A binder for this site on MraZ, a transcriptional regulator from Methylothermaceae, faces a mixed chemical problem. Leucines and aromatic rings on the target's helices and strands lie next to an arginine-rich stretch and partly polar loops, so one small protein has to meet both oily and charged surface. Nothing here is measured: every structure is a prediction, and every verdict on binding is drawn from those structures.

Target sequence: MGNPFRGIHILNLDSKGRVAIPACHRAELGDVRLVATIAIDNRCLWLYPWRQWQALERQLLALPSLNRRSRRLQRLLIGHAQEGELDGQGRFLLSTPLRKYANLTKSVALVGVGAKFEIWDEEAWDVRRNVWMEEESLEDLAASPDLNDLQL

Starting minibinder, 68 residues: GEGEEGMSLDADLDELRSLESLTELIAEMKESASKDSPEESALLRHFLATFERMRAENERKQRRAAAQ

Modelled complex:
């Protein structure tokens, strides 16, 4: 596939809700088109390169349509998806509904998580990461039968 | 007026995160992954990890609530 996105960058939203994607990540993207949507596991945003989003969207749409929960997943992820392009300064506009969903303020964390980014309010990222480590100890995660099948 | 989208979105997320919903979605995605090419299966497996983590968290929360 492509090179995985990694690392955390603390960035500021400007007054219009744009975030400047770091130069290192822009070099890896290959395309100025990105798609932002809501995350379903946390109050953050998922941000995909266009080609990764197309592949994911195709697979989401291929799930059986008779399954009510598959349709709900499609509505949540595809229905809240917003395509945009990086501007000439490498900035991506986050819509007001998406910023409200993730409770974004001025300072955000852009977190590379392999095939995509997550965008968190910075304070929420710090708090939630600490809570995860306290409530879901690595021992509890390692003991989960479902996670053992992932061959980390 | 109609400013209830946030409430509808939260209800959709709550239903998606229920143990019943997560169990069914995990099973559905595992079945789809077994039918797809290795490349398509890899993308679905990434989502599976998310759903399985969400289910495990929900199970832990329910166990804690029952123990009180």
């Amino acid at each position: 596939m492509g090179n995985p996105f990694r690392g955390i960058h603390i960035l500021n939203l400007d007054s219009k809700g744009r975030v400047a994607i770091p130069a290192c990540h822009r070099a890896e993207l290959g395309d100025v088109r990105l798609v932002a949507t809501i995350a379903i596991d946390n109050r953050c945003l998922w941000l995909y390169p266009w080609r990764q989003w197309q592949a994911l969207e195709r697979q989401l749409l291929a799930l059986p349509s008779l399954n009510r929960r598959s349709r709900r997943l499609q509505r949540l992820l595809i229905g809240h998806a917003q395509e945009g392009e990086l501007d000439g300064q490498g900035r991506f506009l986050l819509s007001t509904p998406l910023r409200k969903y993730a409770n974004l303020t001025k300072s955000v964390a852009l977190v590379g998580v392999g095939a995509k980014f997550e965008i968190w309010d910075e304070e929420a990222w710090d708090v939630r990461r600490n809570v995860w480590m306290e409530e879901e100890s690595l021992e509890d995660l390692a003991a989960s039968p479902d996670l053992n099948d992932l061959q980390l | 007026g109609e400013g209830e989208e946030g409430m509808s979105l939260d209800a959709d997320l709550d239903e998606l995160r229920s143990l019943e919903s997560l169990t069914e979605l995990i099973a559905e995605m595992k079945e789809s992954a077994s039918k797809d090419s290795p490349e398509e299966s890899a993308l679905l497996r990434h989502f599976l990890a998310t759903f399985e983590r969400m289910r495990a968290e929900n199970e832990r929360k329910q166990r804690r609530a029952a123990a009180q």

The binder presents three helices. The first lies against target Ile40, Arg72, Leu76 and Tyr101, the second against target Pro64 and Arg69, and the third across target Trp46, Leu56 and Leu77. Each step makes its substitutions in the running best binder and is compared with it.

Step 1, Phe47Leu in the third helix, gives a large predicted gain. The phenylalanine rests on target Trp46, Leu56, Leu60 and Leu77. Leucine keeps only Trp46 and Leu77, while binder Leu43 picks up target Leu56. The smaller, still nonpolar side chain may let the helix seat more comfortably. Leu47 is carried forward.

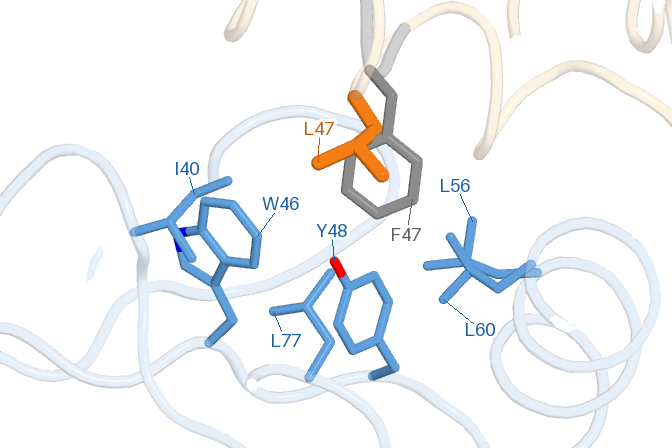
Phe47Leu, with the old side chain in gray, the new one in orange, and target residues including Trp46, Leu56, Leu60 and Leu77 in blue. Only one of the repeated predictions is pictured each time, with dashes for its possible hydrogen bonds; a bond that most other predictions lack is treated as absent in the text.

With Ser32Gln in the second helix, step 2 scores above the running best. Serine only grazes target Gln59 and Leu63, whereas glutamine lies against Gln59, probably because its extra length spans the gap. Gln32 is kept.

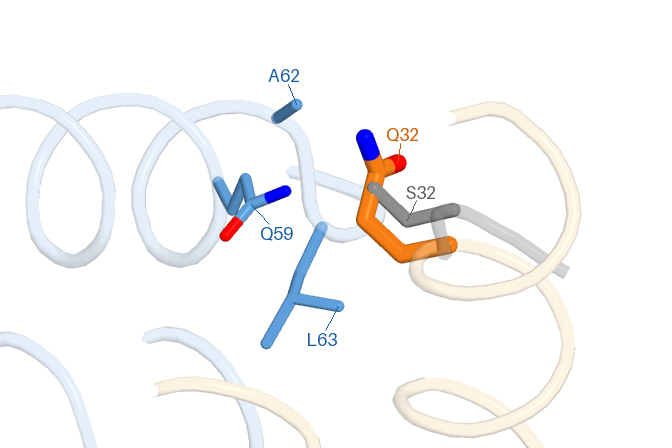
Ser32Gln beside target Gln59, Ala62 and Leu63.

Step 3 pairs Glu40Asp with Arg53Lys in the third helix, and computed binding stays about level. Binder position 40 gives up a backbone hydrogen bond to target Gln59, and neither side chain at 53 holds a lasting contact. Packing of binder Asp12 on target Arg72 and of binder Thr50 on target Trp46 also lapses, at no evident cost. The pair is dropped.

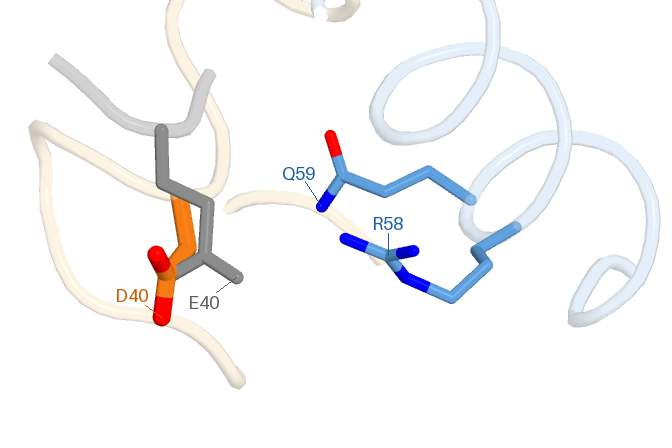
Glu40Asp near target Arg58 and Gln59.

In step 4, Leu25Asp in the second helix, predicted affinity decreases sharply. Leucine lies against target Arg69 and Leu73, while aspartate merely brushes target Ser70. Despite the nearby arginine no salt bridge forms, so the substitution likely trades nonpolar packing for a poorly compensated charge. Leu25 stays.

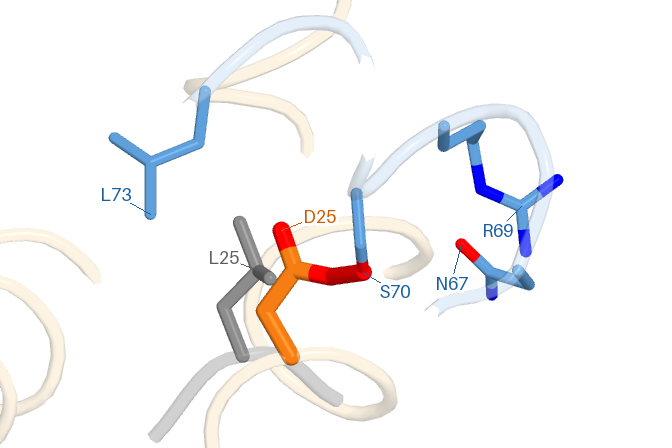
Leu25Asp among target Asn67, Arg69, Ser70 and Leu73.

Step 5 combines Glu28Leu in the second helix with Asp36Ser in the following loop, and computed binding goes up. Binder position 28 loses hydrogen bonds to target Asn67 and Ser70 but now packs against Asn67 as well as target Pro64. Serine preserves the aspartate's hydrogen bond to target Gln59, and binder Gln32 shifts from that residue to target Leu63. Leucine plausibly suits the proline's nonpolar ring, though neither substitution can be credited alone. Both join the running best.

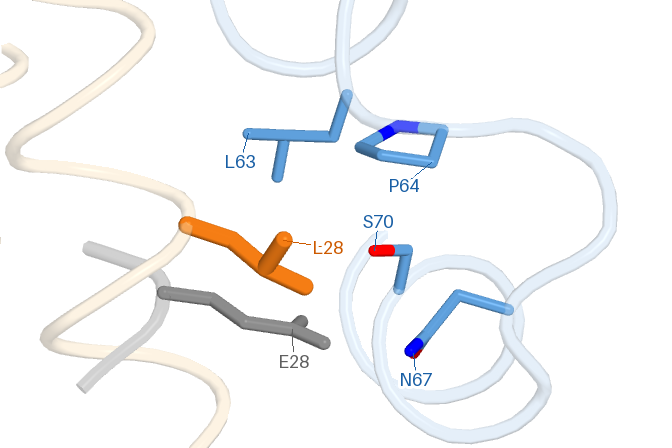
Glu28Leu with target Leu63, Pro64, Asn67 and Ser70.

Leu16Ala, in the first helix, leaves predicted affinity about the same in step 6. Leucine touches target Ile40, Arg72, Leu73 and Leu76, a patch that alanine scarcely reaches. The contacts do not explain why this is tolerated. Leu16 is retained.

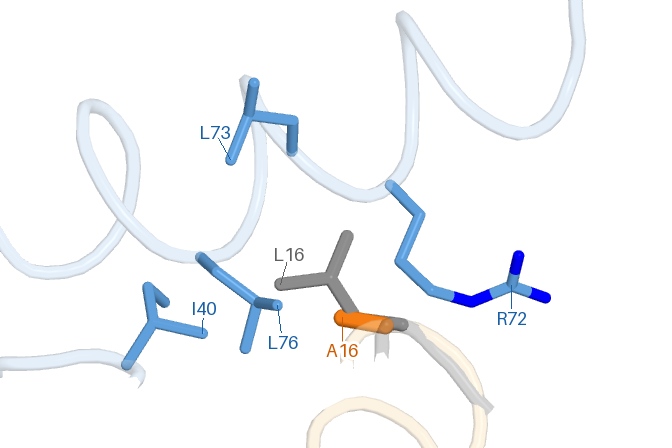
Leu16Ala facing target Ile40, Arg72, Leu73 and Leu76.

Step 7, Phe51Ile in the third helix, scores level with the running best. Isoleucine holds on to target Ile40 but loses the ring's contact with target Leu73, and binder Glu15 loses its salt bridge to target Arg69. Covering Ile40 may be enough here. Phe51 stays.

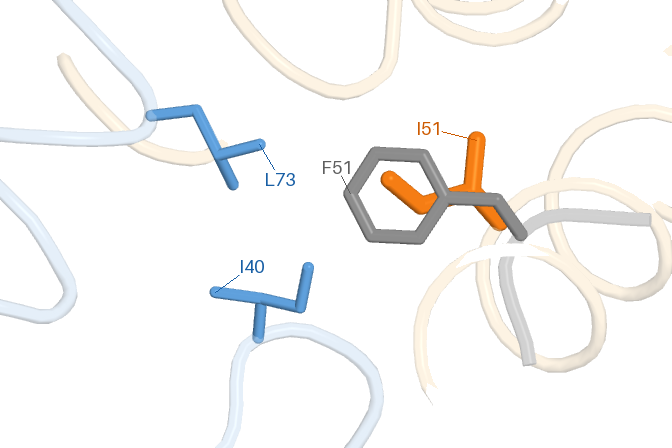
Phe51Ile next to target Ile40 and Leu73.

Step 8 brings Asp12Glu in the first helix together with Gln32Arg, for no clear predicted change. Either acid forms salt bridges with target Arg72 and Arg75, though glutamate loses contact with target Leu76. The new arginine keeps the glutamine's contacts with target Ala62 and Leu63 and adds Gln59. Neither substitution is adopted.

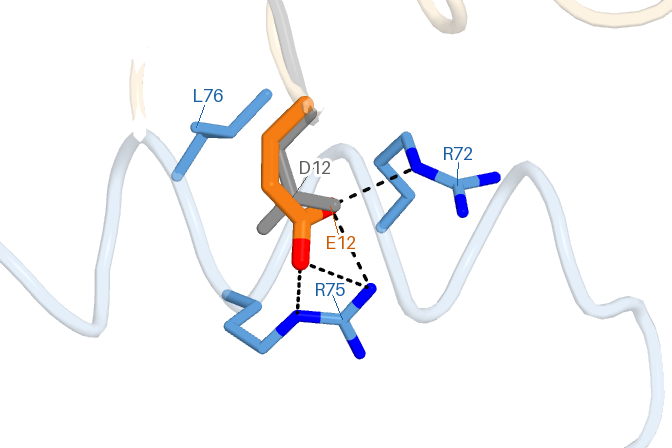
Asp12Glu beside target Arg72, Arg75 and Leu76.

In step 9, Asp12Gln, computed binding holds steady. The neutral amide lies against target Arg72, giving up the salt bridges to target Arg72 and Arg75 and the contact with Leu76, while binder Glu20 settles on target Arg69. Those bridges may add little, as is common when water competes for the charges. The running best is unchanged.

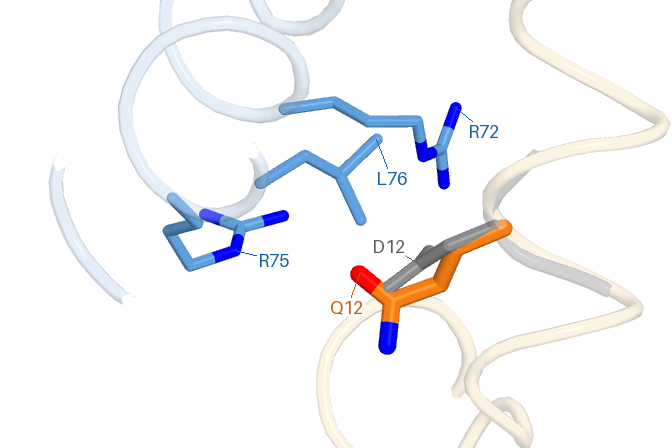
Asp12Gln with target Arg72, Arg75 and Leu76.

Asp12Thr and the second-helix substitution Glu20Asp make up step 10, which scores about the same as the running best. Threonine touches target Arg72 and Leu76 without the aspartate's salt bridges, and binder Glu15 switches from packing against Arg72 to pairing with its charge, perhaps compensating. Both acids at binder position 20 only skim target Arg69. The pair is set aside.

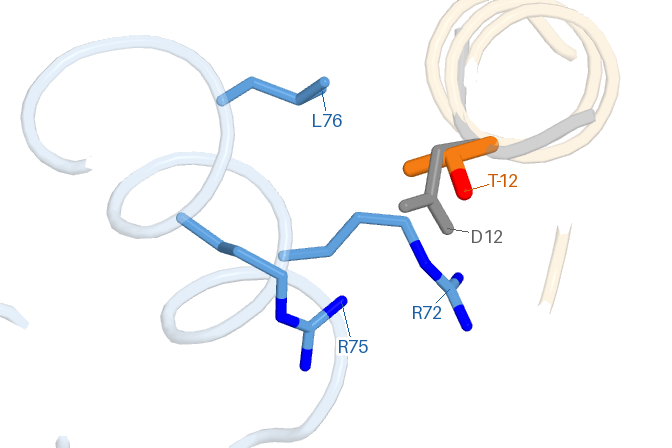
Asp12Thr near target Arg72, Arg75 and Leu76.

Step 11, Glu24Gln in the second helix, brings neither a predicted gain nor a loss. Glutamine keeps the hydrogen bond to target Asn67 and the packing against target Arg69, where a hydrogen bond replaces the salt bridge and seems to serve equally well. Glu24 remains.

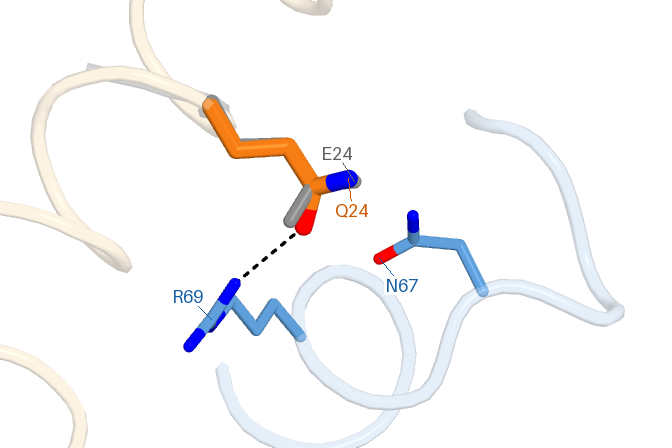
Glu24Gln alongside target Asn67 and Arg69.

Step 12 joins Met29Tyr in the second helix to Leu47Phe, and the result scores far below the running best. Tyrosine rests on target Leu63 and Leu73, where methionine hardly reaches Leu63. Phenylalanine keeps target Leu77 but exchanges Trp46 for Leu56. Among other shifts, binder Leu43 loses target Tyr48 and binder Ser36 loses its hydrogen bond to target Gln59. Step 1 makes the phenylalanine the likely cause, although the tyrosine may contribute. Both are discarded.

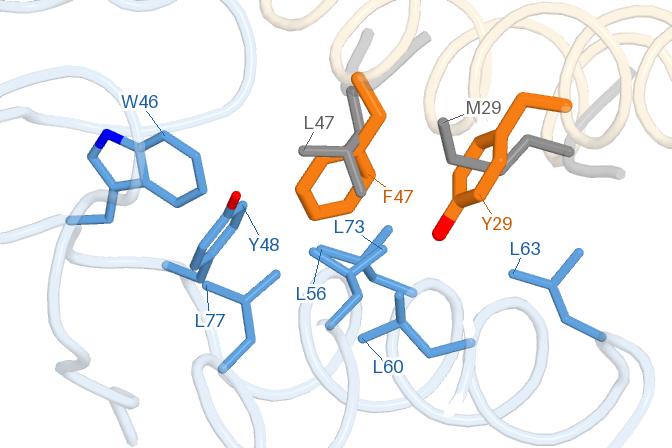
Leu47Phe and Met29Tyr with target residues including Trp46, Leu56, Leu63, Leu73 and Leu77.

With Ser36Glu in step 13, predicted affinity is essentially unchanged. In place of serine's hydrogen bond, glutamate lies against target Gln59 and forms a salt bridge with target Arg58. Binder Gln32 and Glu40 also gain contacts in this area, so the contacts alone do not account for the tie. Ser36 is kept.

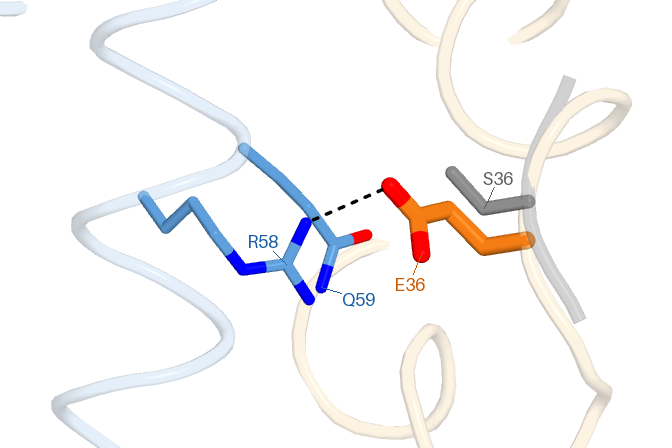
Ser36Glu next to target Arg58 and Gln59.

Step 14 makes Leu9Gln in the first helix along with Gln32Met, and computed binding goes down. Binder position 9 leaves target Tyr101 for target His80, while methionine keeps target Ala62 and Leu63 and adds Gln59. Removing a leucine from an aromatic ring is a plausible cost, but the two effects are not separated. Neither is carried forward.

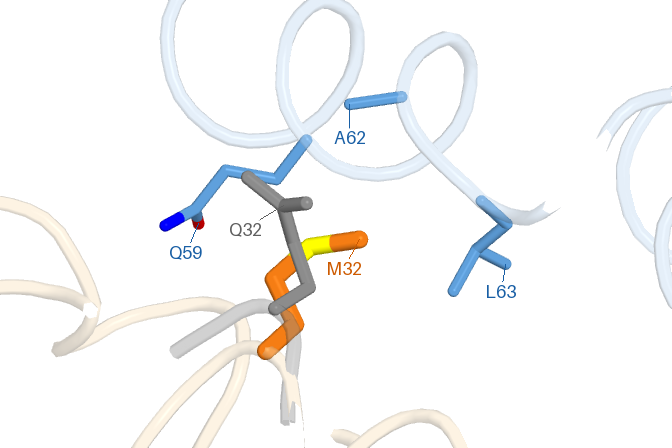
Gln32Met facing target Gln59, Ala62 and Leu63.

Asp12Glu with Leu47Lys, step 15, gives a predicted loss. Glutamate again keeps the salt bridges to target Arg72 and Arg75. Lysine touches target Leu56 instead of Trp46 and Leu77, and binder Leu16, Gln32 and Ser36 also lose contacts. Since Asp12Glu is tolerated in the step 8 pair, the likelier cause is a charge placed at a hydrophobic patch. The running best stands.

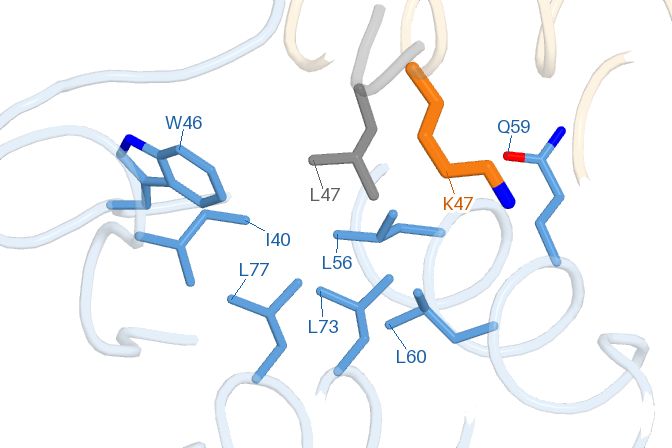
Leu47Lys among target residues including Trp46, Leu56 and Leu77.

Step 16, Asp12Asn, scores on a par with the running best. Asparagine stays against target Leu76 and replaces the salt bridges with a hydrogen bond to target Arg72, again suggesting that this charge is optional. Asp12 stays.

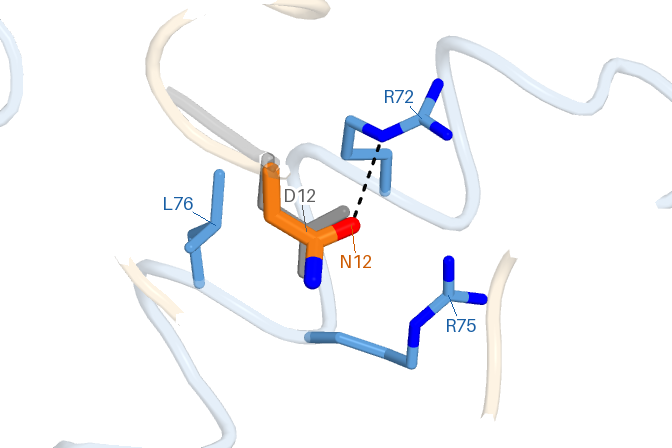
Asp12Asn beside target Arg72, Arg75 and Leu76.

For Arg17Gly in the first helix, step 17, computed binding is about the same. Arginine donates a hydrogen bond to the backbone of target Ile40, while glycine has no persistent contact, so that bond appears dispensable. Arg17 is retained.

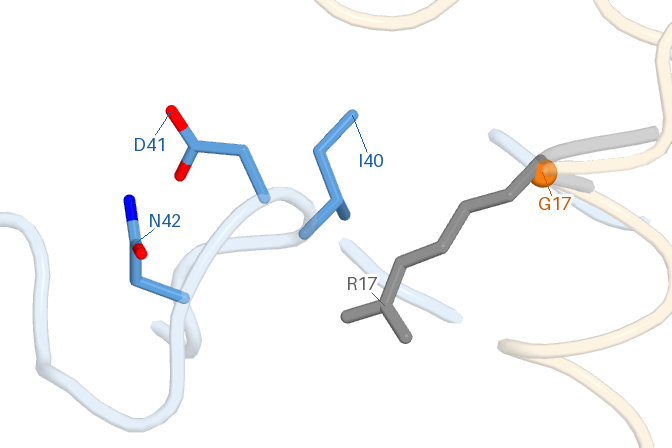
Arg17Gly near target Ile40, Asp41 and Asn42.

Step 18 combines Glu4Asp in the N-terminal loop with His46Asp in the third helix, and predicted affinity hardly moves. Binder position 4 loses a glancing contact with target Arg72. Unlike the unengaged histidine, binder Asp46 forms a salt bridge with target Lys116, but binder Glu15 loses its bridge to target Arg69. These changes may cancel or may each be minor. The pair is not kept.

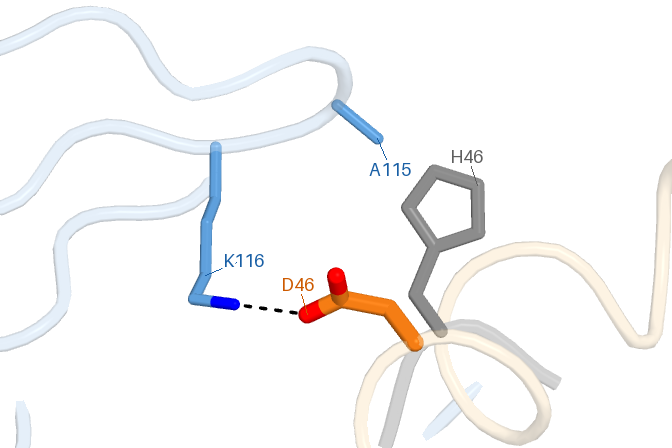
His46Asp with target Ala115 and Lys116.

In step 19, Leu43Met in the third helix, computed binding stays level. Both side chains lie against target Tyr48, Gln52, Leu56 and Ala115, and with methionine present binder Leu47 also reaches Leu56. Their similar size and nonpolar character probably make them interchangeable. Leu43 remains.

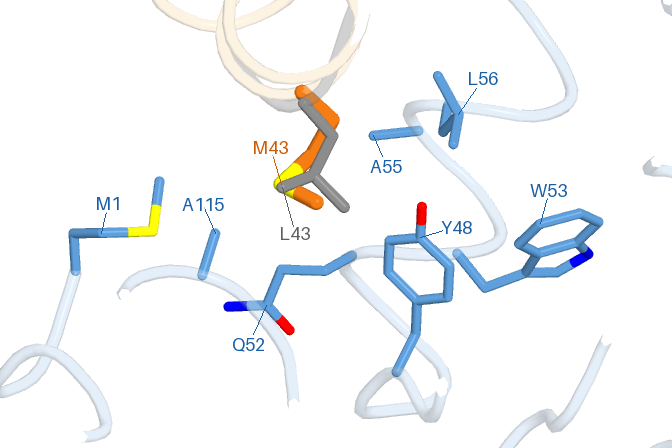
Leu43Met among target residues including Tyr48, Gln52, Leu56 and Ala115.

The best design overall is the one from step 5, which carries Glu28Leu, Ser32Gln, Asp36Ser and Phe47Leu. By the model it is far more likely to bind than the start, and its interface is predicted with confidence.

Final sequence: GEGEEGMSLDADLDELRSLESLTELIALMKEQASKSSPEESALLRHLLATFERMRAENERKQRRAAAQ

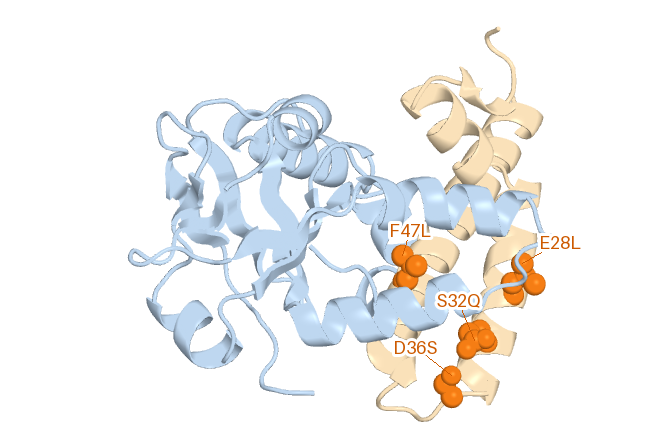
The whole final complex, with the target in pale blue, the binder in pale orange, and the side chains that differ from the start as orange spheres.

Against this target, the predictions favor well-fitted nonpolar side chains, most clearly at two binder positions: leucine at 47, on target Trp46 and Leu77, and leucine at 25, against target Arg69. They also favor glutamine over serine at binder position 32, near target Gln59, Ala62 and Leu63, and the binder pair Leu28 and Ser36, which meet target Pro64 and Gln59 respectively. Binder Leu9 on target Tyr101 may matter too, though the evidence comes from a paired change. Binder Leu13, Leu44 and Met54 add packing but are untested.

The predictions are more permissive elsewhere on the binder. Positions 43 and 51 accept another hydrophobic residue, 16 accepts alanine, 12 and 24 accept neutral polar side chains, and new salt bridges from 36 or 46 bring no evident benefit. What they disfavor is phenylalanine at 47, probably lysine there as well, and aspartate at 25, even with a target arginine close by.